# A nanobody against a Helicobacter HP0268 domain-containing protein

The target, an HP0268 domain-containing protein from Helicobacter (possibly just one domain of it): MELKLATMDIGQTPKKITLDGLYEQISSTNKDSIFYYFDRENSHKELQKAKTFLESKGKKVYIDEVHYGLDPKDFIYEFHIVSKID

The starting nanobody: QVQLVESGGGSVQAGGSLRLSCVASGDTFNIELLGWFRQAPGKEREGVAALFIPIGATYYADSVKGRFTVSLDNAKNTVYLQMNSLKPEDTALYYCAARIYIPGDPEAREEYHYWGQGTQVTVSA

The predicted pose of the binder on its target:
């Protein structure tokens, strides 16, 4: 399963990341709190599967919509991914 | 405690260019979103451009795409709006606005928290 990463510019084709690739990047940072941003075209089912996957790996995941206050359709998804301190 | 001060407004002929500046001061550490808005007399204020700082993502109203560019100079705490190919309908009072990140409060993301006083842009035919 792949997720579309948020783009820096309007009209760019989103880069994709697999769930395993996402977990590998998060694990390599050794940070207690990290943020990832995903394109608005990801489905809620896909986002929920990603949250469940990361939580099965001992993370806490909070999902929010980040709106820019222009057109209401202009937003991205934010994953706030928190690790337990061990 | 964020203060925003715009500058660079003025009068220009259609087809011309202007660059607006907005200097942020005070407690700027938590600013996540910087926006440019405009309001013409007798009209509602409308969003023009925004920059989401964590990933550098930029967003534009359809009416200005390809003509306006928003950018940030972190060293100067200054956001710019480069306005090219100006049209009479771009005439408005232009505002800089900022939203801060407040952890655990998604309702805080429904609005911009700080606003500048505005700088006038007038484009003559």
């Amino acid at each position: 399963m792949e997720l579309k990463l948020a783009t820096m510019d309007i009209g760019q084709t989103p880069k994709k990341i697999t769930l395993d690739g996402l977990y590998e990047q998060i694990s390599s940072t050794n940070k207690d709190s990290i943020f990832y941003y995903f394109d608005r075209e990801n489905s809620h089912k896909e986002l929920q599967k990603a949250k469940t996957f990361l939580e099965s790996k001992g993370k806490k995941v909070y999902i929010d919509e980040v709106h820019y206050g222009l057109d209401p359709k202009d937003f991205i998804y934010e994953f706030h991914i928190v690790s337990k301190i061990d | 405690q964020v203060q925003l001060v715009e500058s660079g407004g003025g009068s220009v002929q259609a087809g011309g260019s202007l660059r607006l500046s907005c200097v942020a001061s005070g407690d700027t550490f938590n600013i996540e979103l910087l926006g440019w808005f405009r309001q013409a007399p007798g009209k509602e204020r409308e969003g023009v451009a925004a920059l989401f700082i964590p990933i550098g993502a930029t967003y534009y109203a359809d009416s200005v795409k390809g003509r306006f560019t928003v950018s940030l100079d972190n060293a100067k705490n200054t956001v710019y709006l480069q306005m090219n190919s100006l049209k009479p309908e771009d005439t408005a009072l232009y505002y800089c606005a900022a939203r801060i990140y407040i952890p655990g409060d998604p309702e805080a993301r429904e609005e911009y928290h700080y606003w500048g006083q505005g700088t006038q842009v007038t484009v003559s035919a």

Residues are numbered sequentially along each chain, without an antibody numbering scheme. All structures and binding effects here come from computer prediction, and none is measured.

The site includes target strands bearing F35, Y37, V66, H67, I76 and the acidic D64 and E78. Beside them lie loops bearing M8, D9, I10, Y68, L70 and D74. The nanobody's CDR2 spans M8 to Y37, its CDR3 lies along the strands, and all three CDRs meet Y68. Replacements are always in the binder. Each mutant is built on and compared with the reference, the best design so far, which is initially the starting sequence.

## The surface around target Y68 and Y37

L33Y+F52V is predicted to impair binding severely. In the reference, binder L33 rests on target Y68, while F52 fits against Y37, V66, Y68 and I76. The mutant cannot be placed reliably, so its contacts are unknown. Valine may underfill the space of the ring, or tyrosine may crowd position 33.

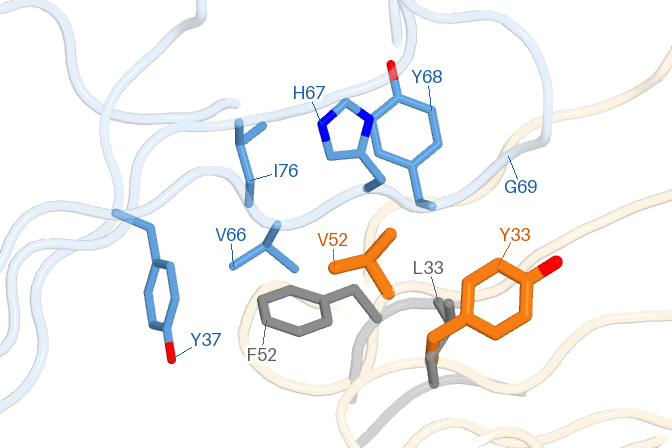
L33Y+F52V near target Y37, V66, Y68 and I76, with old side chains gray, new ones orange and target residues blue. The close-ups each come from a single predicted structure, whose polar contacts are dashed; the text goes by what most predictions agree on, which may be fewer bonds.

G56S+R99H+Y112W is a far poorer predicted binder. Binder G56 only grazes target M8, but R99 and Y112 hydrogen-bond to the backbone of H67 and Y68, respectively. Again no dependable pose emerges. Histidine lacks arginine's reach and tryptophan lacks tyrosine's hydroxyl, so both bonds are plausibly at risk.

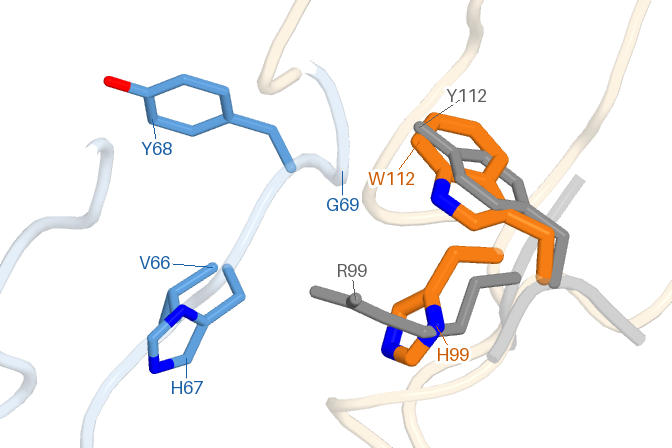
R99H and Y112W beside target V66, H67, Y68 and G69.

P54I+A57V is predicted to be very harmful. Binder P54 normally lies against target Y37, and A57 against M8. The mutant's placement is too uncertain to interpret, although swapping proline and alanine for branched side chains could reshape CDR2.

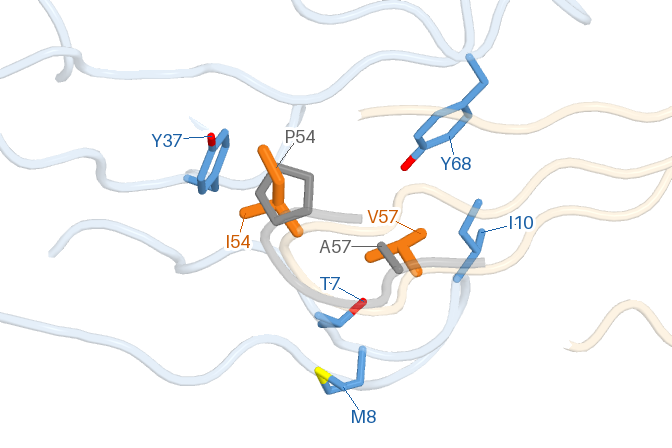
P54I+A57V with target M8, I10, Y37 and Y68.

## The M8 loop and the acidic strands

L33M+Y59R+R109F is predicted to improve binding. Binder M33 keeps leucine's contact with target Y68. R59 gives up tyrosine's hydrogen bond to Y68 for one to the M8 backbone, and lies along D9, I10 and Y68. Arginine suits such a spot, having a long nonpolar stem and a tip that donates hydrogen bonds.

Binder F109 loses the salt bridges to target D64 and E78, but packs against both and V66, while its backbone bonds to that of H67. Binder A50 also shifts from L70 to Y68. No single replacement can take the credit, and all three pass into the new reference.

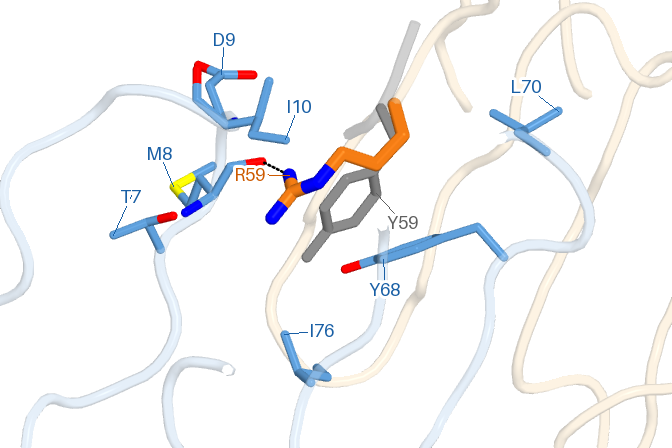
Y59R among target M8, D9, I10 and Y68.

With T58P+R99L, predicted binding falls sharply. Binder T58 makes a backbone-to-backbone hydrogen bond with target M8 and also bonds to D9. Proline has no backbone NH or hydroxyl to offer, and leucine's side chain cannot reproduce R99's bond to H67. These are likely costs, but there is no trustworthy pose in which to check them.

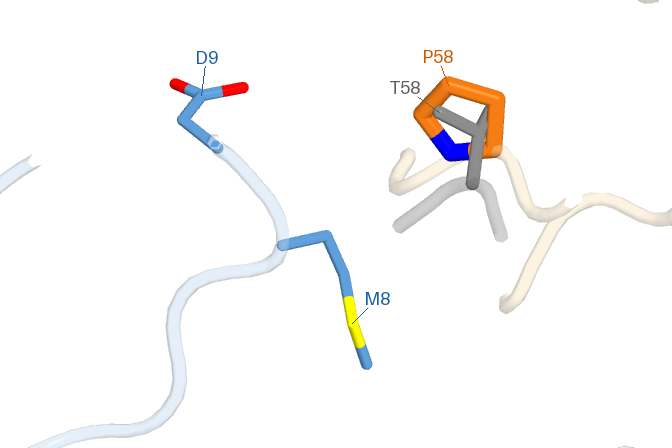
T58P next to target M8 and D9.

F52L+Y101D+Y112W is also a much poorer predicted binder. Binder L52 retains target Y37 and Y68 but loses V66 and I76. D101 abandons tyrosine's packing on F35 and brings a negative charge close to E78. W112 loses the backbone bond and hardly meets Y68. Lost packing and charge repulsion may both contribute.

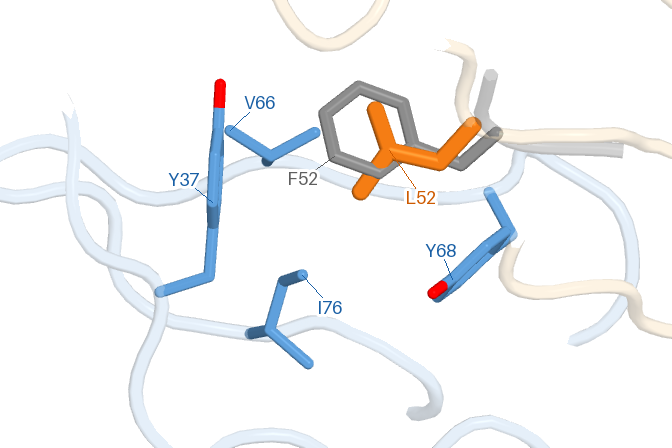
F52L facing target Y37, V66, Y68 and I76.

F109R+Y112F is predicted to be helpful and becomes the reference. Binder R109 trades phenylalanine's packing and backbone bond for renewed salt bridges with target D64 and E78, a natural match of charges. F112 still lies against Y68 without tyrosine's hydrogen bond, which suggests that this bond is dispensable. Position 109 has now changed in opposite directions in two favorable mutants, a reminder that a group's result need not apply to each member.

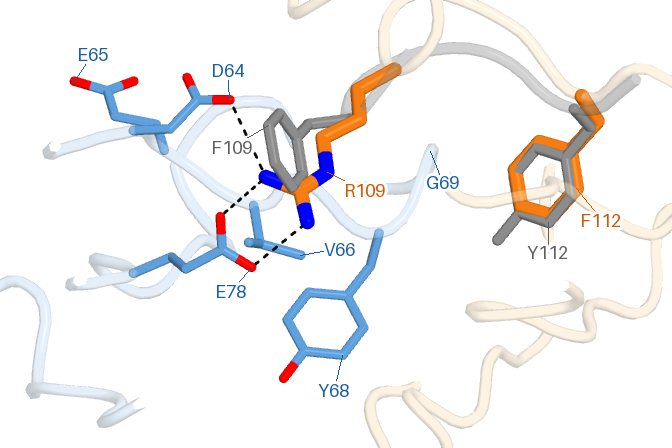
F109R+Y112F with target D64, V66, Y68 and E78.

## CDR2 and its neighbors

G56T+A57V+R59N is predicted to impair binding greatly. Binder T56 remains at the fringe of target M8, and V57 touches M8 and Y68 just as alanine does. The clearest change is at N59, which leaves I10 and the M8 backbone, keeps Y68, and moves to L70 and a hydrogen bond with D74. The new bond may be a poor substitute for the hold on the M8 loop.

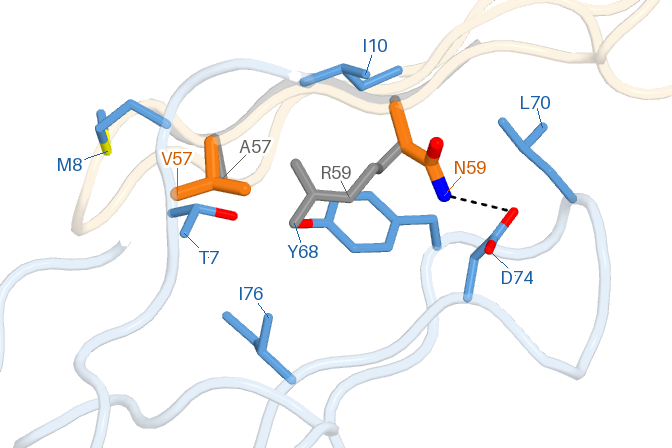
A57V and R59N near target M8, I10, Y68, L70 and D74.

For M33N+T58H+R59W, the predicted harm is again large. Binder N33 still touches target Y68, though with a polar group. H58 keeps the backbone bond to M8 but loses the bond to D9. W59 leaves M8 and I10 to spread over Y68 through D71 and bond to D74. Binder F37 and F112 gain L70, while A50 loses Y68. Broader contact around L70 apparently does not offset what is given up.

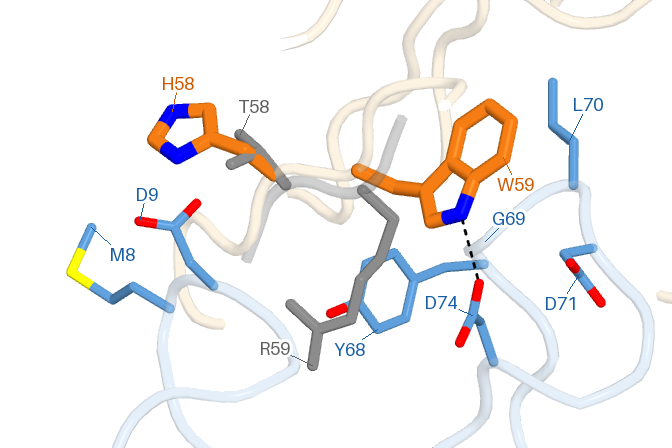
T58H and R59W with target M8, D9, Y68, L70, D71 and D74.

F52L+G56V+R99S makes a far poorer predicted binder. This time binder L52 holds target Y37 and V66 but loses Y68 and I76, again suggesting that leucine cannot cover the whole patch. V56 stays marginal, and S99 has no stable contact in place of the H67 bond. Binder R109 also loses D64. New links from R59 to D74 and from Y101 to H80 do not rescue the mutant.

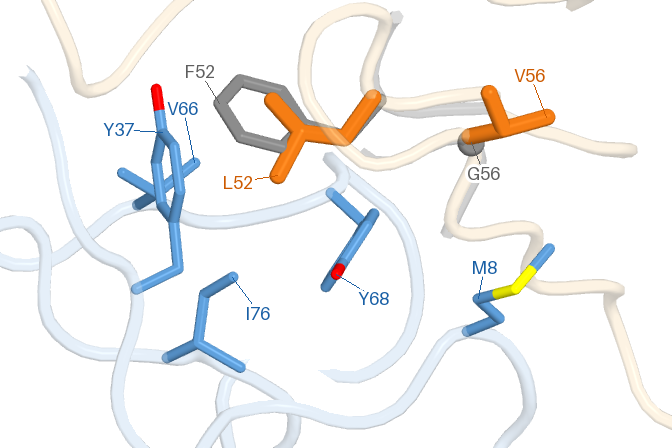
F52L and G56V beside target M8, Y37, V66, Y68 and I76.

P54E+G56L+P106Y is predicted to be harmful, though less drastically. Binder E54 keeps the contact with target Y37, L56 skims M8 as glycine does, and Y106 loses proline's faint touch on D64. Binder A50 gains L70. These small changes do not explain the result; altered loop shape is one possibility.

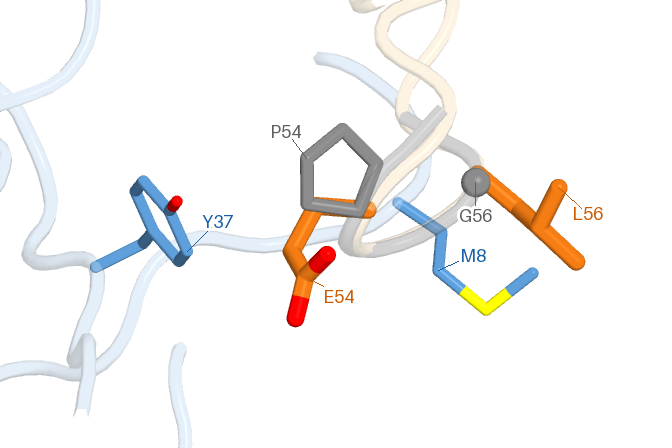
P54E and G56L near target M8 and Y37.

## CDR3 and CDR2 along the strands

A50V+R109H is predicted to weaken binding substantially. Binder H109 packs against target D64 and V66 and bonds backbone to backbone with H67, but the salt bridges disappear. V50 moves from Y68 to G69 and L70. Binder I55 and R59 make new contacts around Y68, while T58 loses its bonds to M8 and D9. The extra bulk at position 50 may displace CDR2, showing how a replacement could act beyond its own contacts.

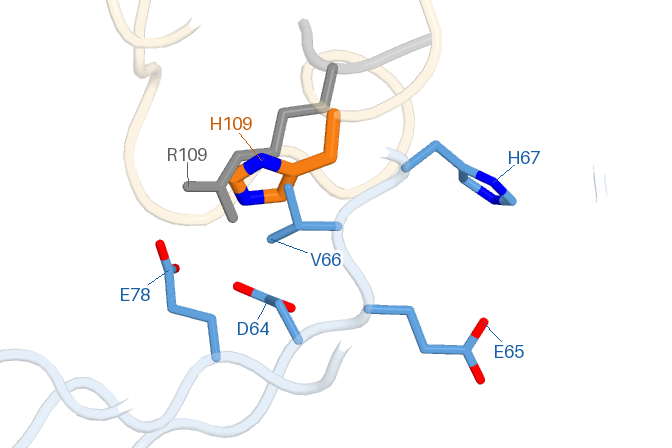
R109H with target D64, E65, V66, H67 and E78.

Y101E+R109T is a much poorer predicted binder. Binder E101 still touches target F35, but puts a like charge near E78. T109 bonds to the backbone of E65 and H67 in place of the salt bridges. Binder R59 gains a salt bridge to D74, and E110 meets H67. Adding an acid while removing a base probably suits this acidic patch badly.

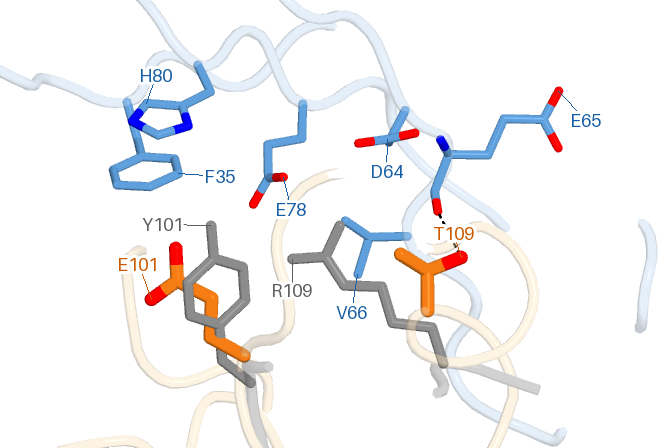
Y101E+R109T near target F35, D64, E65 and E78.

Y101F+R109S is predicted to impair binding, but more moderately. Binder F101 preserves the packing on target F35. S109 exchanges the salt bridges for hydrogen bonds to D64 and the E65 backbone, and E110 again meets H67. The milder loss fits a preference for an uncharged ring at 101, although the two mutants also differ at 109.

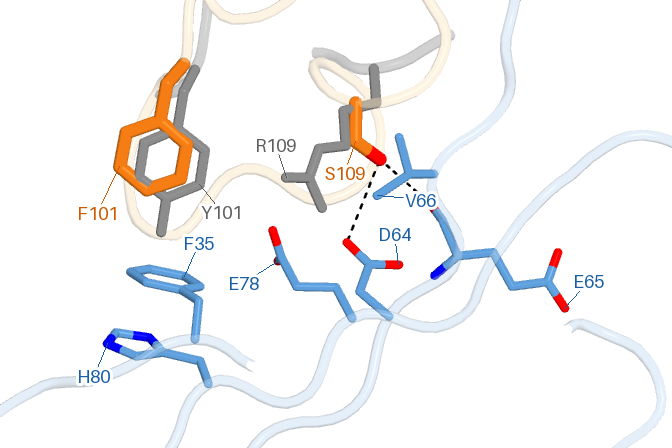
Y101F+R109S with target F35, D64, E65 and E78.

F52Y+T58R+R59M is predicted to be very harmful. Binder Y52 keeps phenylalanine's packing and adds hydrogen bonds to target Y37 and E78. R58 keeps the M8 backbone bond and forms a salt bridge with D9. However, M59 loses its bond to M8, touching L70 and D74 as well as I10 and Y68. Binder P54 separates from Y37, and A57 from M8 and Y68. The attractive new bonds seem to come at the expense of CDR2's overall fit.

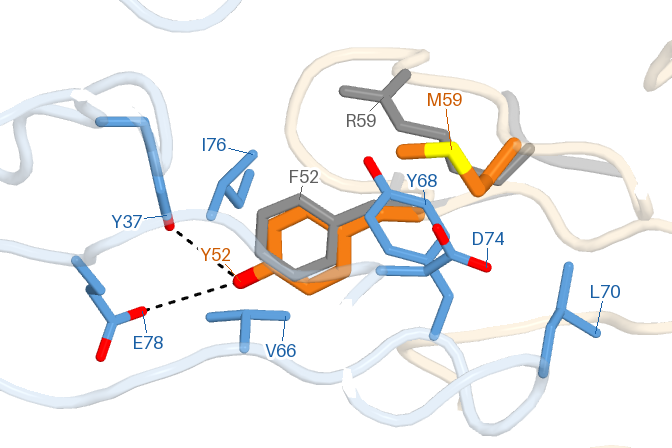
F52Y and R59M among target Y37, V66, Y68, L70, D74 and E78.

Predicted binding is far poorer for R99F+R109H. Binder F99 merely brushes target V66 and H67, without arginine's hydrogen bond. H109 lies on D64, E65 and V66 with no salt bridge. Binder R59 gains D74 and Y101 gains H80, but these appear insufficient when both arginines are gone from this part of CDR3.

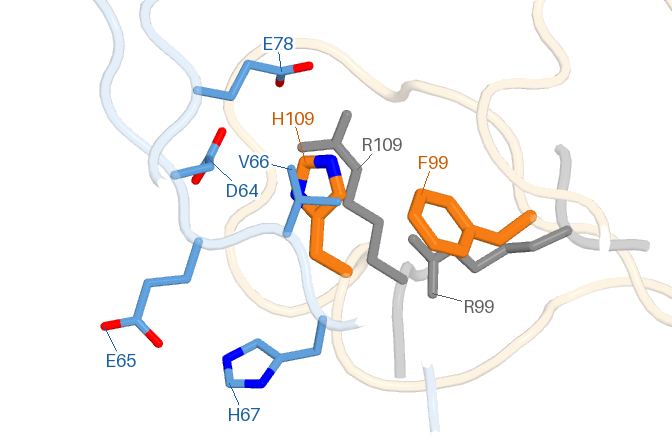
R99F+R109H beside target D64, E65, V66, H67 and E78.

F52L+R59V+R99T is predicted to impair binding heavily, and yields no reliable pose. It shrinks the binder ring that covers target Y37, V66, Y68 and I76, and removes the arginines that reach the backbone of M8 and H67. Any of these losses could be responsible.

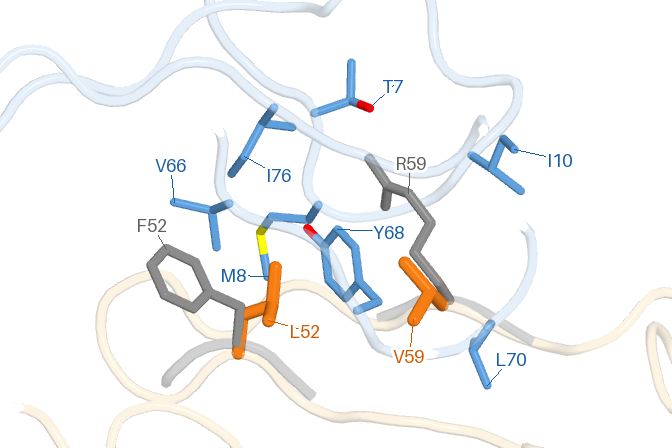
F52L and R59V, laid onto the earlier design's pose, near target M8, I10, V66, Y68 and I76.

## The interface as a whole

The best design differs from the start by L33M+Y59R+Y112F, with R109 restored. It is a far better predicted binder than the starting nanobody, and its interface is modelled with confidence, although binder D62 sits near the like-charged target D71.

Its sequence: QVQLVESGGGSVQAGGSLRLSCVASGDTFNIEMLGWFRQAPGKEREGVAALFIPIGATRYADSVKGRFTVSLDNAKNTVYLQMNSLKPEDTALYYCAARIYIPGDPEAREEFHYWGQGTQVTVSA

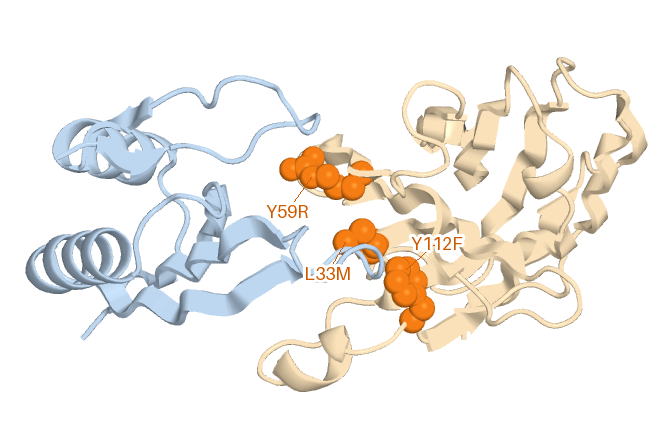
The final complex, with the target pale blue, the binder pale orange and side chains that differ from the start as orange spheres.

The predictions favor a nonpolar center held by polar contacts on either side. Since every mutant combines replacements, the preferences at single positions are inferences. At the center, binder F52 supplies a ring spanning target Y37, V66, Y68 and I76, while M33, F112 and the small A50 and A57 surround Y68. Toward the M8 loop, the favored arrangement has T58 bonding to M8 and D9, and the long R59 reaching the M8 backbone.

Along the strands, the predictions favor binder R99 for the H67 backbone, an uncharged aromatic at 101 for F35, and a large side chain at 109. Arginine there matches target D64 and E78, though phenylalanine, which also reaches both, appears in an improved mutant.

They disfavor acids at 101, smaller side chains at 52, removal of R99, and histidine, threonine or serine at 109. Changes to P54 or G56 and added bulk at 50 or 57 occur only in poorer predicted binders. New contacts around target L70 and D74 appear to be a poor trade when they cost the hold on the M8 loop.